# Fitting a nanobody to a site of mixed chemistry

How does a binder cover a surface where hydrophobic side chains lie among charged ones? Burying the former is usually favorable, while burying the latter is costly unless each finds a partner. That was the problem posed by this site on an extensin-like C-terminal domain-containing protein from Alphaproteobacteria.

The target sequence: MLVLLLVSGVLYLGWDRFRAFEAEHPEYFPWTPLSLGDPVGAFTDDKLAALADDAPHCRSLLAKARTGDRPAPPRRLSEPACGYEDGIEIGSAEGTRLAYGRLVTSCPVAAALALWERETLQPAAQKHFGERVVAIDHFGSFSCRRLYGRDEGPFSEHATADAVDIAGFRMESGATIPIVRDWPGDGREARFLREVRDGACDLFRTVLSPDYNEAHADHFHFDMAAGRPAGWSMCR

The starting nanobody: QLQLVESGGGLVQAGGSMRLSCAASGTVEVNAIGWHRQAPGKQRELVAKIVLGYPVYDDSVKGRFTISRDNTKNTVYLQMNSLKVEDTAVYYCAARAKQSKDWDYWGQGTQVTVSS

Co-folded model of the target and the binder:
Amino acid sequence: MLVLLLVSGVLYLGWDRFRAFEAEHPEYFPWTPLSLGDPVGAFTDDKLAALADDAPHCRSLLAKARTGDRPAPPRRLSEPACGYEDGIEIGSAEGTRLAYGRLVTSCPVAAALALWERETLQPAAQKHFGERVVAIDHFGSFSCRRLYGRDEGPFSEHATADAVDIAGFRMESGATIPIVRDWPGDGREARFLREVRDGACDLFRTVLSPDYNEAHADHFHFDMAAGRPAGWSMCR
Amino acid sequence: QLQLVESGGGLVQAGGSMRLSCAASGTVEVNAIGWHRQAPGKQRELVAKIVLGYPVYDDSVKGRFTISRDNTKNTVYLQMNSLKVEDTAVYYCAARAKQSKDWDYWGQGTQVTVSS
């Protein structure tokens, strides 16, 4: 009887401590629900990519985070590889969002951008410049094109708005940090740009930068790489 | 709407120089304007562009070509120096609208022929 009570007590304490640790650090575990308020963890990119299969859940995460984003009308084209049913119109300087102007993305991309703004972009801006980013320059999301504009081969993740091309940043002071100008070298702006590229690699399944090739000399490409295995990522 | 009109093409001997002009008219804001070329039997390729005010060049033309813009005339220039026979192509002016990655606006093209 005493041995059974001691063993049961040890098991209960162990379970109780594990549940407390799990609740304190949900980002450490693949089975915990995603929250856009949680720190970024090793499974966050997989959880974001999985939102492609659950549009109502993805939209609820954006609403809980108060991003100001809205559902976009479906985009249907004769090319079956192009378009989207569950697009998100990014709130431009609404809720928690920076000023994007007009941007429509897939919901996983919208969710990943929200985390990237909070966990990577603004902390890096504060660190390197002592000020906030207020606007994002971008080259959009949707484009019904094959990779590199080829006549054959796979369609780009842009074909379903599952990608976004980031071109630069406007700072609170009015200063601008365009990738095309400021990526080269090792100055303060270049270090900032590399830090925000690197932070995106924890969130997006594919991150391409000017280091990847000449086609990316003027922007970052972020996509969720739908259809890739769990745990797969590319950061260049 | 945006209209792009090229001028300045023609025949030039290898090692020579030529300047292309692209006059833009319309009210569309752009994030990039630049030059593409298409040689016979080849795919159209980017030569040079101005993106958010900054020039970007293909490696094959770096140091030989210079892109510039005159905002008062709304005109983009491509100065081509040290021309080679392989630069022979139809050169197109093109533009991307603000917040787009697509080259949606094209000129009619101008022929550049470099003879040996």

Every structure and every effect here came from computational prediction, not measurement. Residues were numbered sequentially along each chain, without an antibody scheme. Each mutant was made from and compared with the parent sequence, meaning the best design up to that point.

## Asp58 to Tyr

For Asp58 to Tyr, in CDR2, predicted binding improved on the parent sequence. The aspartate had held its negative charge close to the target's Glu214, whereas tyrosine rested against that glutamate. Trading repulsion for contact probably explained the gain, and the change was carried forward.

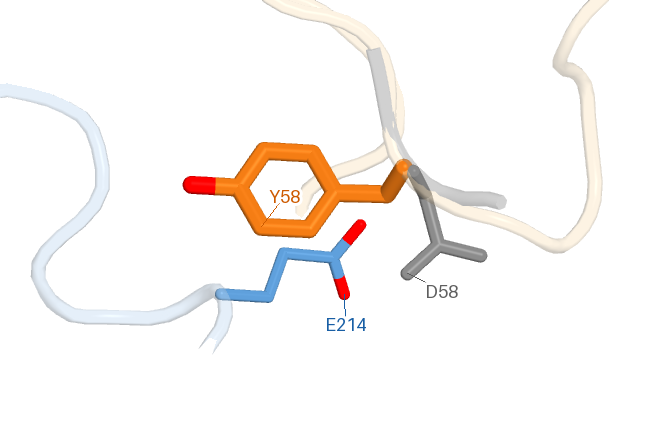
Asp58 to Tyr beside target Glu214, with the old side chain gray, the new one orange and the target's residues blue. Each close-up shows one of several predicted models, with close polar atoms joined by dashes; only those that persist from model to model count as bonds in the text.

## Lys49 to His

The binder with Lys49 to His was a weaker predicted hit than the parent sequence. This CDR2 lysine had formed a salt bridge with target Asp218, which histidine, shorter and mostly neutral, scarcely reached. Target Phe139 also gained contact with binder Arg96 and lost it with Leu52. The missing bridge was the likely cost, and lysine stayed.

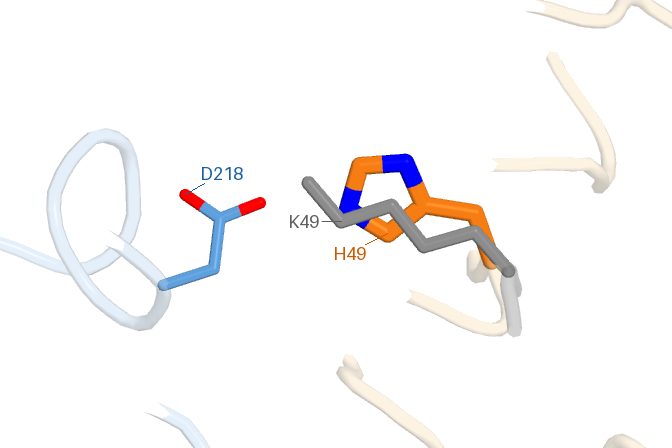
Lys49 to His, shown with target Asp218.

## Gln99 to Ser

Taken alone, Gln99 to Ser was predicted to make binding less tight. From CDR3, glutamine had hydrogen-bonded to the backbone of target Tyr100 and Arg102 and leaned on His138. Serine only grazed the surface, and binder Leu52 left target Phe139. Serine seemed too short for the job and was dropped.

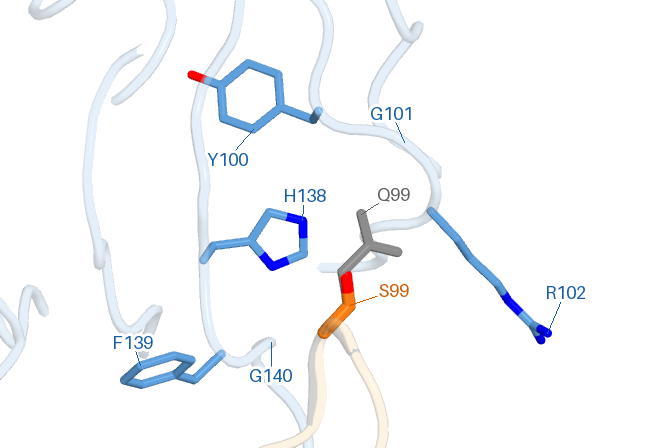
Gln99 to Ser among target Tyr100, Arg102, His138 and their neighbors.

## Lys49 to Trp and Arg96 to Leu

With Lys49 to Trp and, in CDR3, Arg96 to Leu, the modelled grip loosened sharply. Both original residues had formed salt bridges with target Asp218. The mutant could not be placed reliably on the target, so its contacts were unknown. Removing both positive partners was a plausible cause, as was tryptophan's bulk. Neither change was kept.

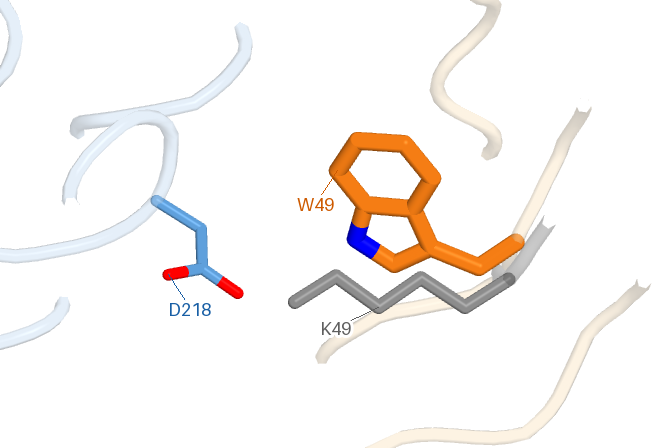
Lys49 to Trp, shown with target Asp218.

## Leu52 to Trp

With Leu52 to Trp, the binder was expected to bind more avidly. This CDR2 leucine had touched target Phe139, while tryptophan spread across Phe139, Ala167 and Pro178. Fuller coverage of that hydrophobic patch probably helped.

Elsewhere, binder Val56 met target Ala217, binder Lys101 met target His219, and binder Val51 left Phe139. Binder Gln99 traded its hydrogen bond to the target's Arg102 backbone for one to His138. Trp52 joined the parent sequence.

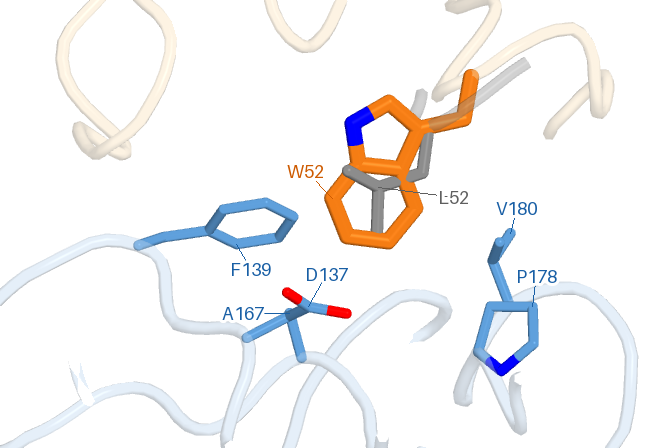
Leu52 to Trp with target Asp137, Phe139, Ala167, Pro178 and Val180.

## Tyr54 to Phe and Tyr58 to Asp

Together, Tyr54 to Phe and Tyr58 to Asp appeared highly detrimental to predicted binding. At CDR2 position 54, either ring lay against target Val180 and Arg181. Tyr58, however, had touched target Glu214 and Ala215 and hydrogen-bonded to the Glu214 backbone, and aspartate brought back the like-charge pairing.

The recent contacts of binder Val56 and Lys101 also vanished, though Trp52 reached target Asp137. The first mutant made Asp58 the natural suspect, without clearing Phe54. Both tyrosines stayed.

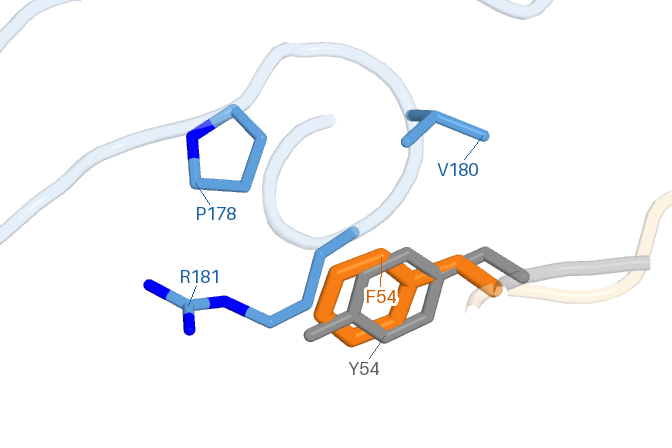
Tyr54 to Phe with target Pro178, Val180 and Arg181.

## Tyr54 to Leu and Lys101 to Glu

For Tyr54 to Leu with Lys101 to Glu, predicted binding weakened greatly, and no dependable arrangement of the complex emerged. Tyr54 had covered target Val180 and Arg181. Lys101, in CDR3, had formed a salt bridge with target Asp165 and hydrogen bonds with His219 and the Phe139 backbone. Glutamate might have been repelled by Asp165, but losing the ring could also have mattered. The pair was discarded.

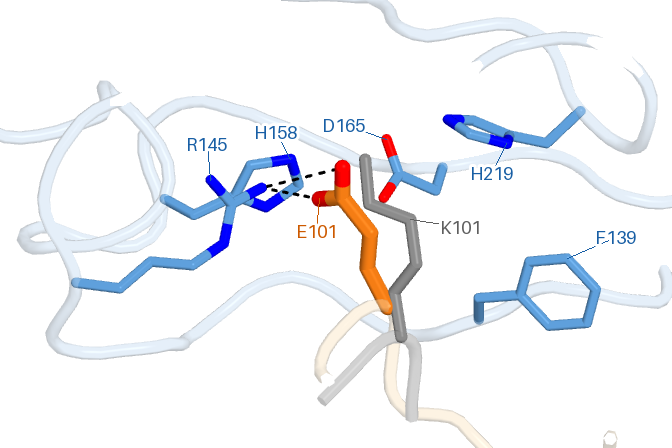
Lys101 to Glu with target Phe139, Arg145, His158, Asp165 and His219.

## Lys49 to Arg and Lys101 to Pro

The binder with Lys49 to Arg and Lys101 to Pro was a stronger computed hit than the parent sequence. Arginine kept the bridge to target Asp218 and added hydrogen bonds to the backbone of Glu214 and Ala215, as suits a group with several donors. Proline gave up lysine's bonds, including the bridge to target Asp165, and settled against Gly140 and His158.

Binder Ser100 took over the backbone hydrogen bond with target Phe139. Binder Trp52 and Arg96 gained contact with target Asp137 and Phe139, respectively, while binder Val56 left target Ala217. Neither change could be credited alone, and both were carried forward.

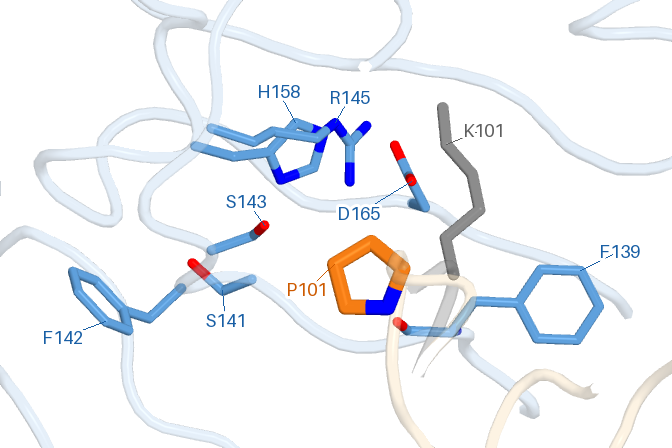
Lys101 to Pro with target Phe139, His158, Asp165 and nearby residues.

## Tyr58 to Phe

On its own, the Tyr58 to Phe mutant was predicted to bind about as tightly as the parent sequence. Tyrosine had rested on target Glu214, and phenylalanine touched both Glu214 and Ala215. The hydroxyl therefore seemed dispensable, with an uncharged ring sufficient. Tyr58 remained.

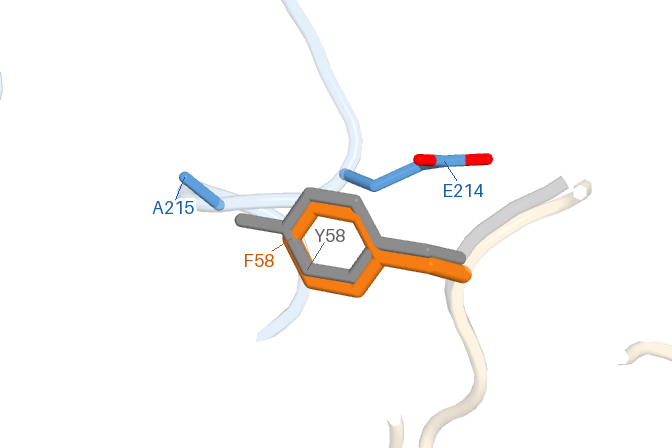
Tyr58 to Phe beside target Glu214 and Ala215.

## Gln99 to Tyr

The modelled grip of the Gln99 to Tyr mutant neither tightened nor loosened appreciably. Glutamine had touched and hydrogen-bonded to target His138. Tyrosine lost the bond but lay against both His138 and Arg102, while binder Val51 regained target Phe139. Added contact may have offset the lost bond, and glutamine was retained.

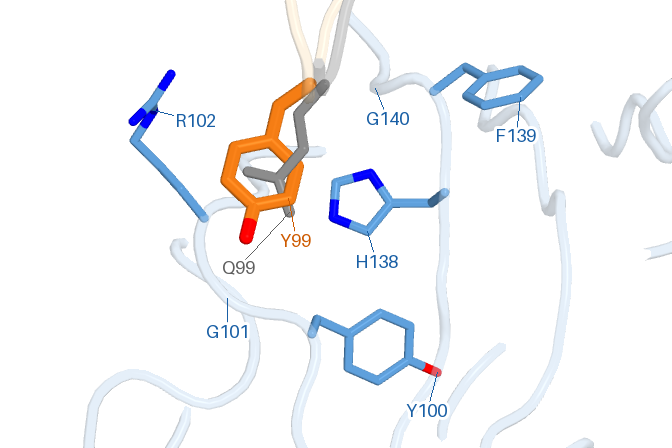
Gln99 to Tyr among target Arg102, His138 and their neighbors.

## Arg49 to Lys and Gln99 to Gly

With Arg49 to Lys and Gln99 to Gly, the binder was expected to bind less avidly. Lysine preserved the bridge to target Asp218 but not the bonds to the Glu214 and Ala215 backbone. Glycine lost glutamine's hold on target His138, and binder Pro101 parted from target His158. Either change could have contributed, and neither was kept.

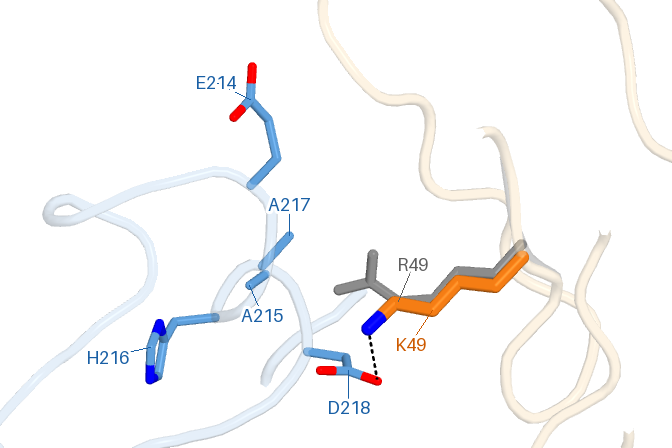
Arg49 to Lys beside the target loop from Glu214 through Asp218.

## Trp52 to Ser

Trp52 to Ser appeared detrimental to computed binding. Tryptophan had spanned target Asp137, Phe139, Ala167 and Pro178, whereas serine made no lasting contact. Like the comparison with leucine, this suggested that the patch rewarded a broad nonpolar surface. Tryptophan stayed.

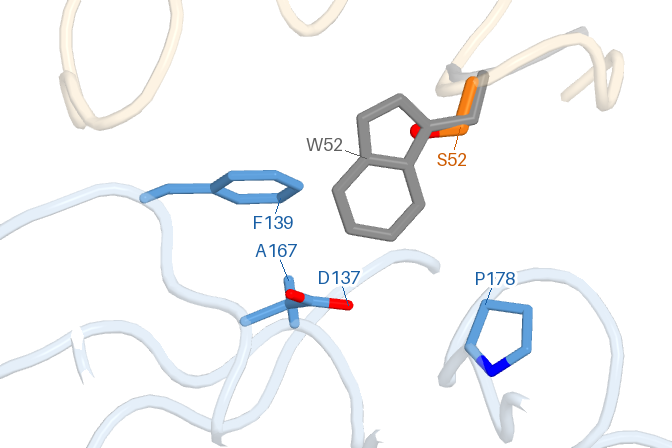
Trp52 to Ser with target Asp137, Phe139, Ala167 and Pro178.

## Val56 to Phe

For Val56 to Phe, in CDR2, predicted binding fell far below that of the parent sequence. Valine had only brushed target Val180, Glu214 and Ala217, while phenylalanine sat against Ala217. These contacts did not explain the loss, although crowding by the larger ring was conceivable. Valine was retained.

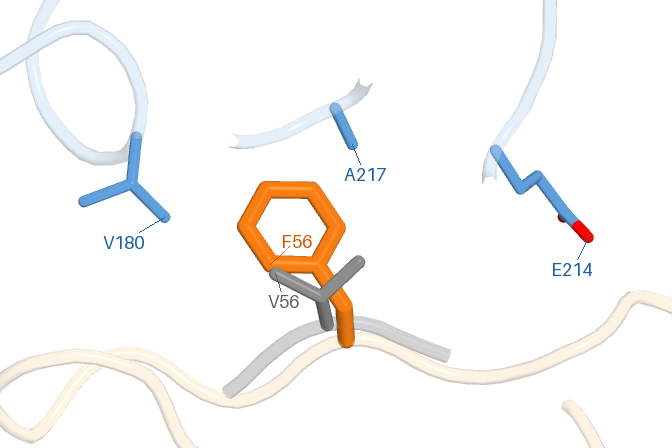
Val56 to Phe with target Val180, Glu214 and Ala217.

## Arg49 to Leu and Val51 to Ala

The binder with Arg49 to Leu and Val51 to Ala was a far weaker predicted hit. Leucine lost arginine's salt bridge and backbone bonds, and merely skimmed target Val180. Nearby in CDR2, alanine kept valine's contact with Val180 but not with Asp218. Binder Gln99 also lost its bond to target His138, and binder Pro101 left target Gly140. Stripping partners from Asp218 was again a likely cause, and both changes were dropped.

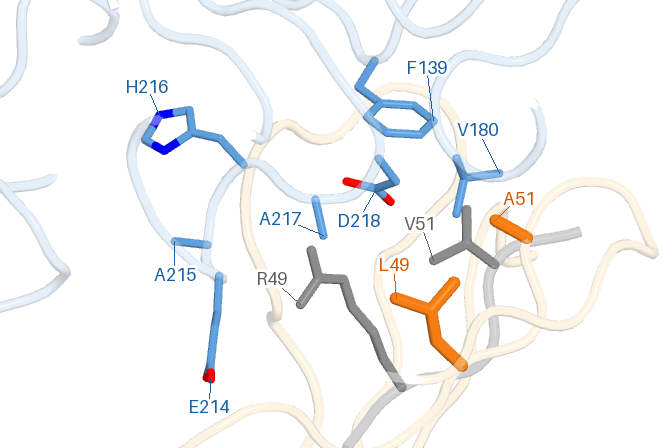
Arg49 to Leu and Val51 to Ala with target Phe139, Val180 and Glu214 through Asp218.

## Tyr57 to His

By itself, Tyr57 to His was predicted to leave binding about as tight as before. Either side chain at this CDR2 position hardly reached target Glu214. Binder Val56 picked up target Ala217, and binder Pro101 lost target Gly140 and His158, with no evident net effect. The position seemed peripheral, and tyrosine stayed.

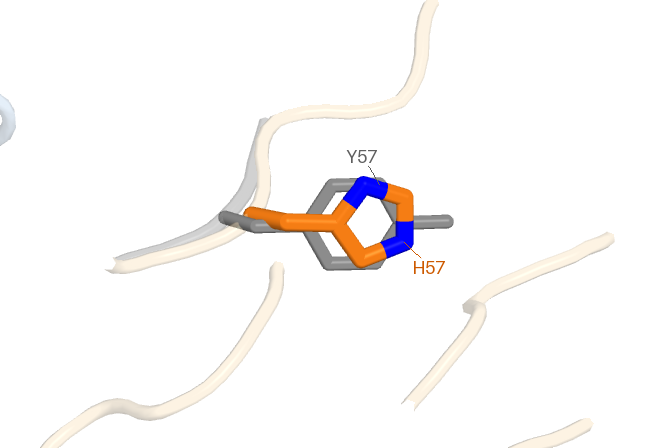
Tyr57 to His, with no target residue near enough to draw.

## Lys98 to Arg

The computed grip of the Lys98 to Arg mutant was essentially unchanged. Both residues carried a positive charge and made only glancing contact from CDR3 with target His138 and Phe139, so there was probably little to gain or lose. Lysine remained.

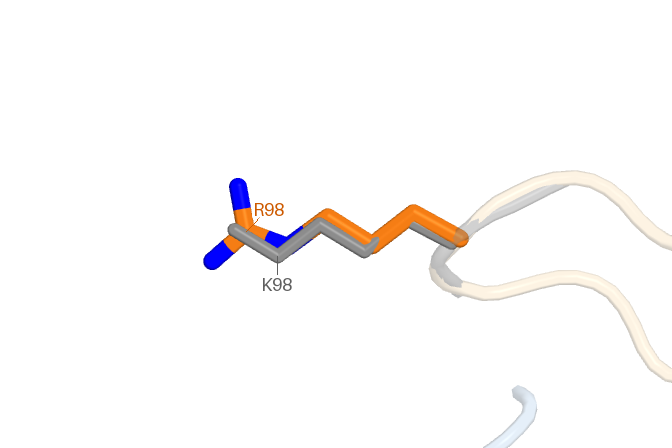
Lys98 to Arg, with no target residue close enough to show.

## Tyr54 to Trp and Arg96 to Ile

With Tyr54 to Trp and Arg96 to Ile, the binder was expected to bind far less avidly. Tryptophan preserved tyrosine's contacts with target Val180 and Arg181, and binder Val56 gained target Ala217. Isoleucine, however, found no steady partner where arginine had lain against target Phe139 and bridged to Asp218. That loss was the likelier cause, though the changes were not separated. Neither was kept.

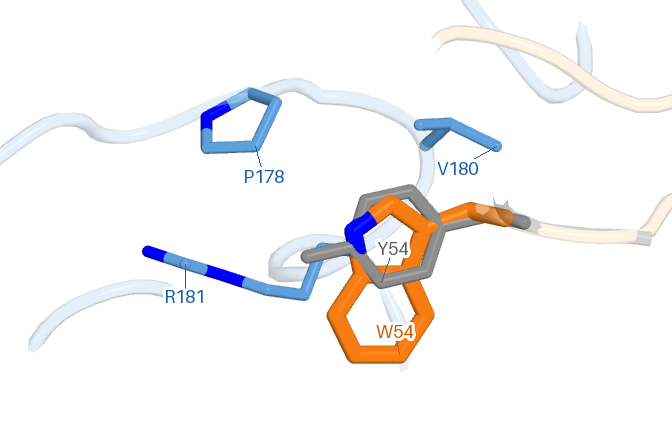
Tyr54 to Trp with target Pro178, Val180 and Arg181.

## What the target asked of a binder

The best design carried Lys49 to Arg, Leu52 to Trp, Asp58 to Tyr and Lys101 to Pro. Its predicted binding was far better than the starting nanobody's, and its interface was modelled with confidence.

Its sequence: QLQLVESGGGLVQAGGSMRLSCAASGTVEVNAIGWHRQAPGKQRELVARIVWGYPVYYDSVKGRFTISRDNTKNTVYLQMNSLKVEDTAVYYCAARAKQSPDWDYWGQGTQVTVSS

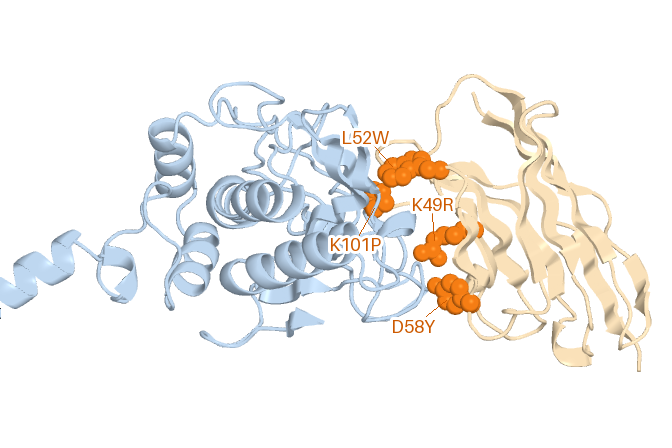
The whole final complex, with the target pale blue, the binder pale orange and the side chains that differ from the start as orange spheres.

The predictions favored long, positive side chains at binder positions 49 and 96, both paired with target Asp218. They also favored a large aromatic at 52, over target Phe139, Ala167 and Pro178, and an uncharged ring at 58, beside target Glu214. Position 99 seemed to need enough reach to engage target His138, which glutamine and tyrosine both supplied. Proline at 101 was favored together with Arg49, but was never tested alone.

Binder Tyr54 covered target Val180 and Arg181, and binder Asp102 bonded to target Ser143 and Arg145, though neither contribution was isolated. Positions 57 and 98 tolerated the changes tried.

The predictions argued against an acid at 58, very small residues at 52 or 99, and a bulky ring at 56. Most consistently, they disfavored every mutant that took a positive partner away from target Asp218.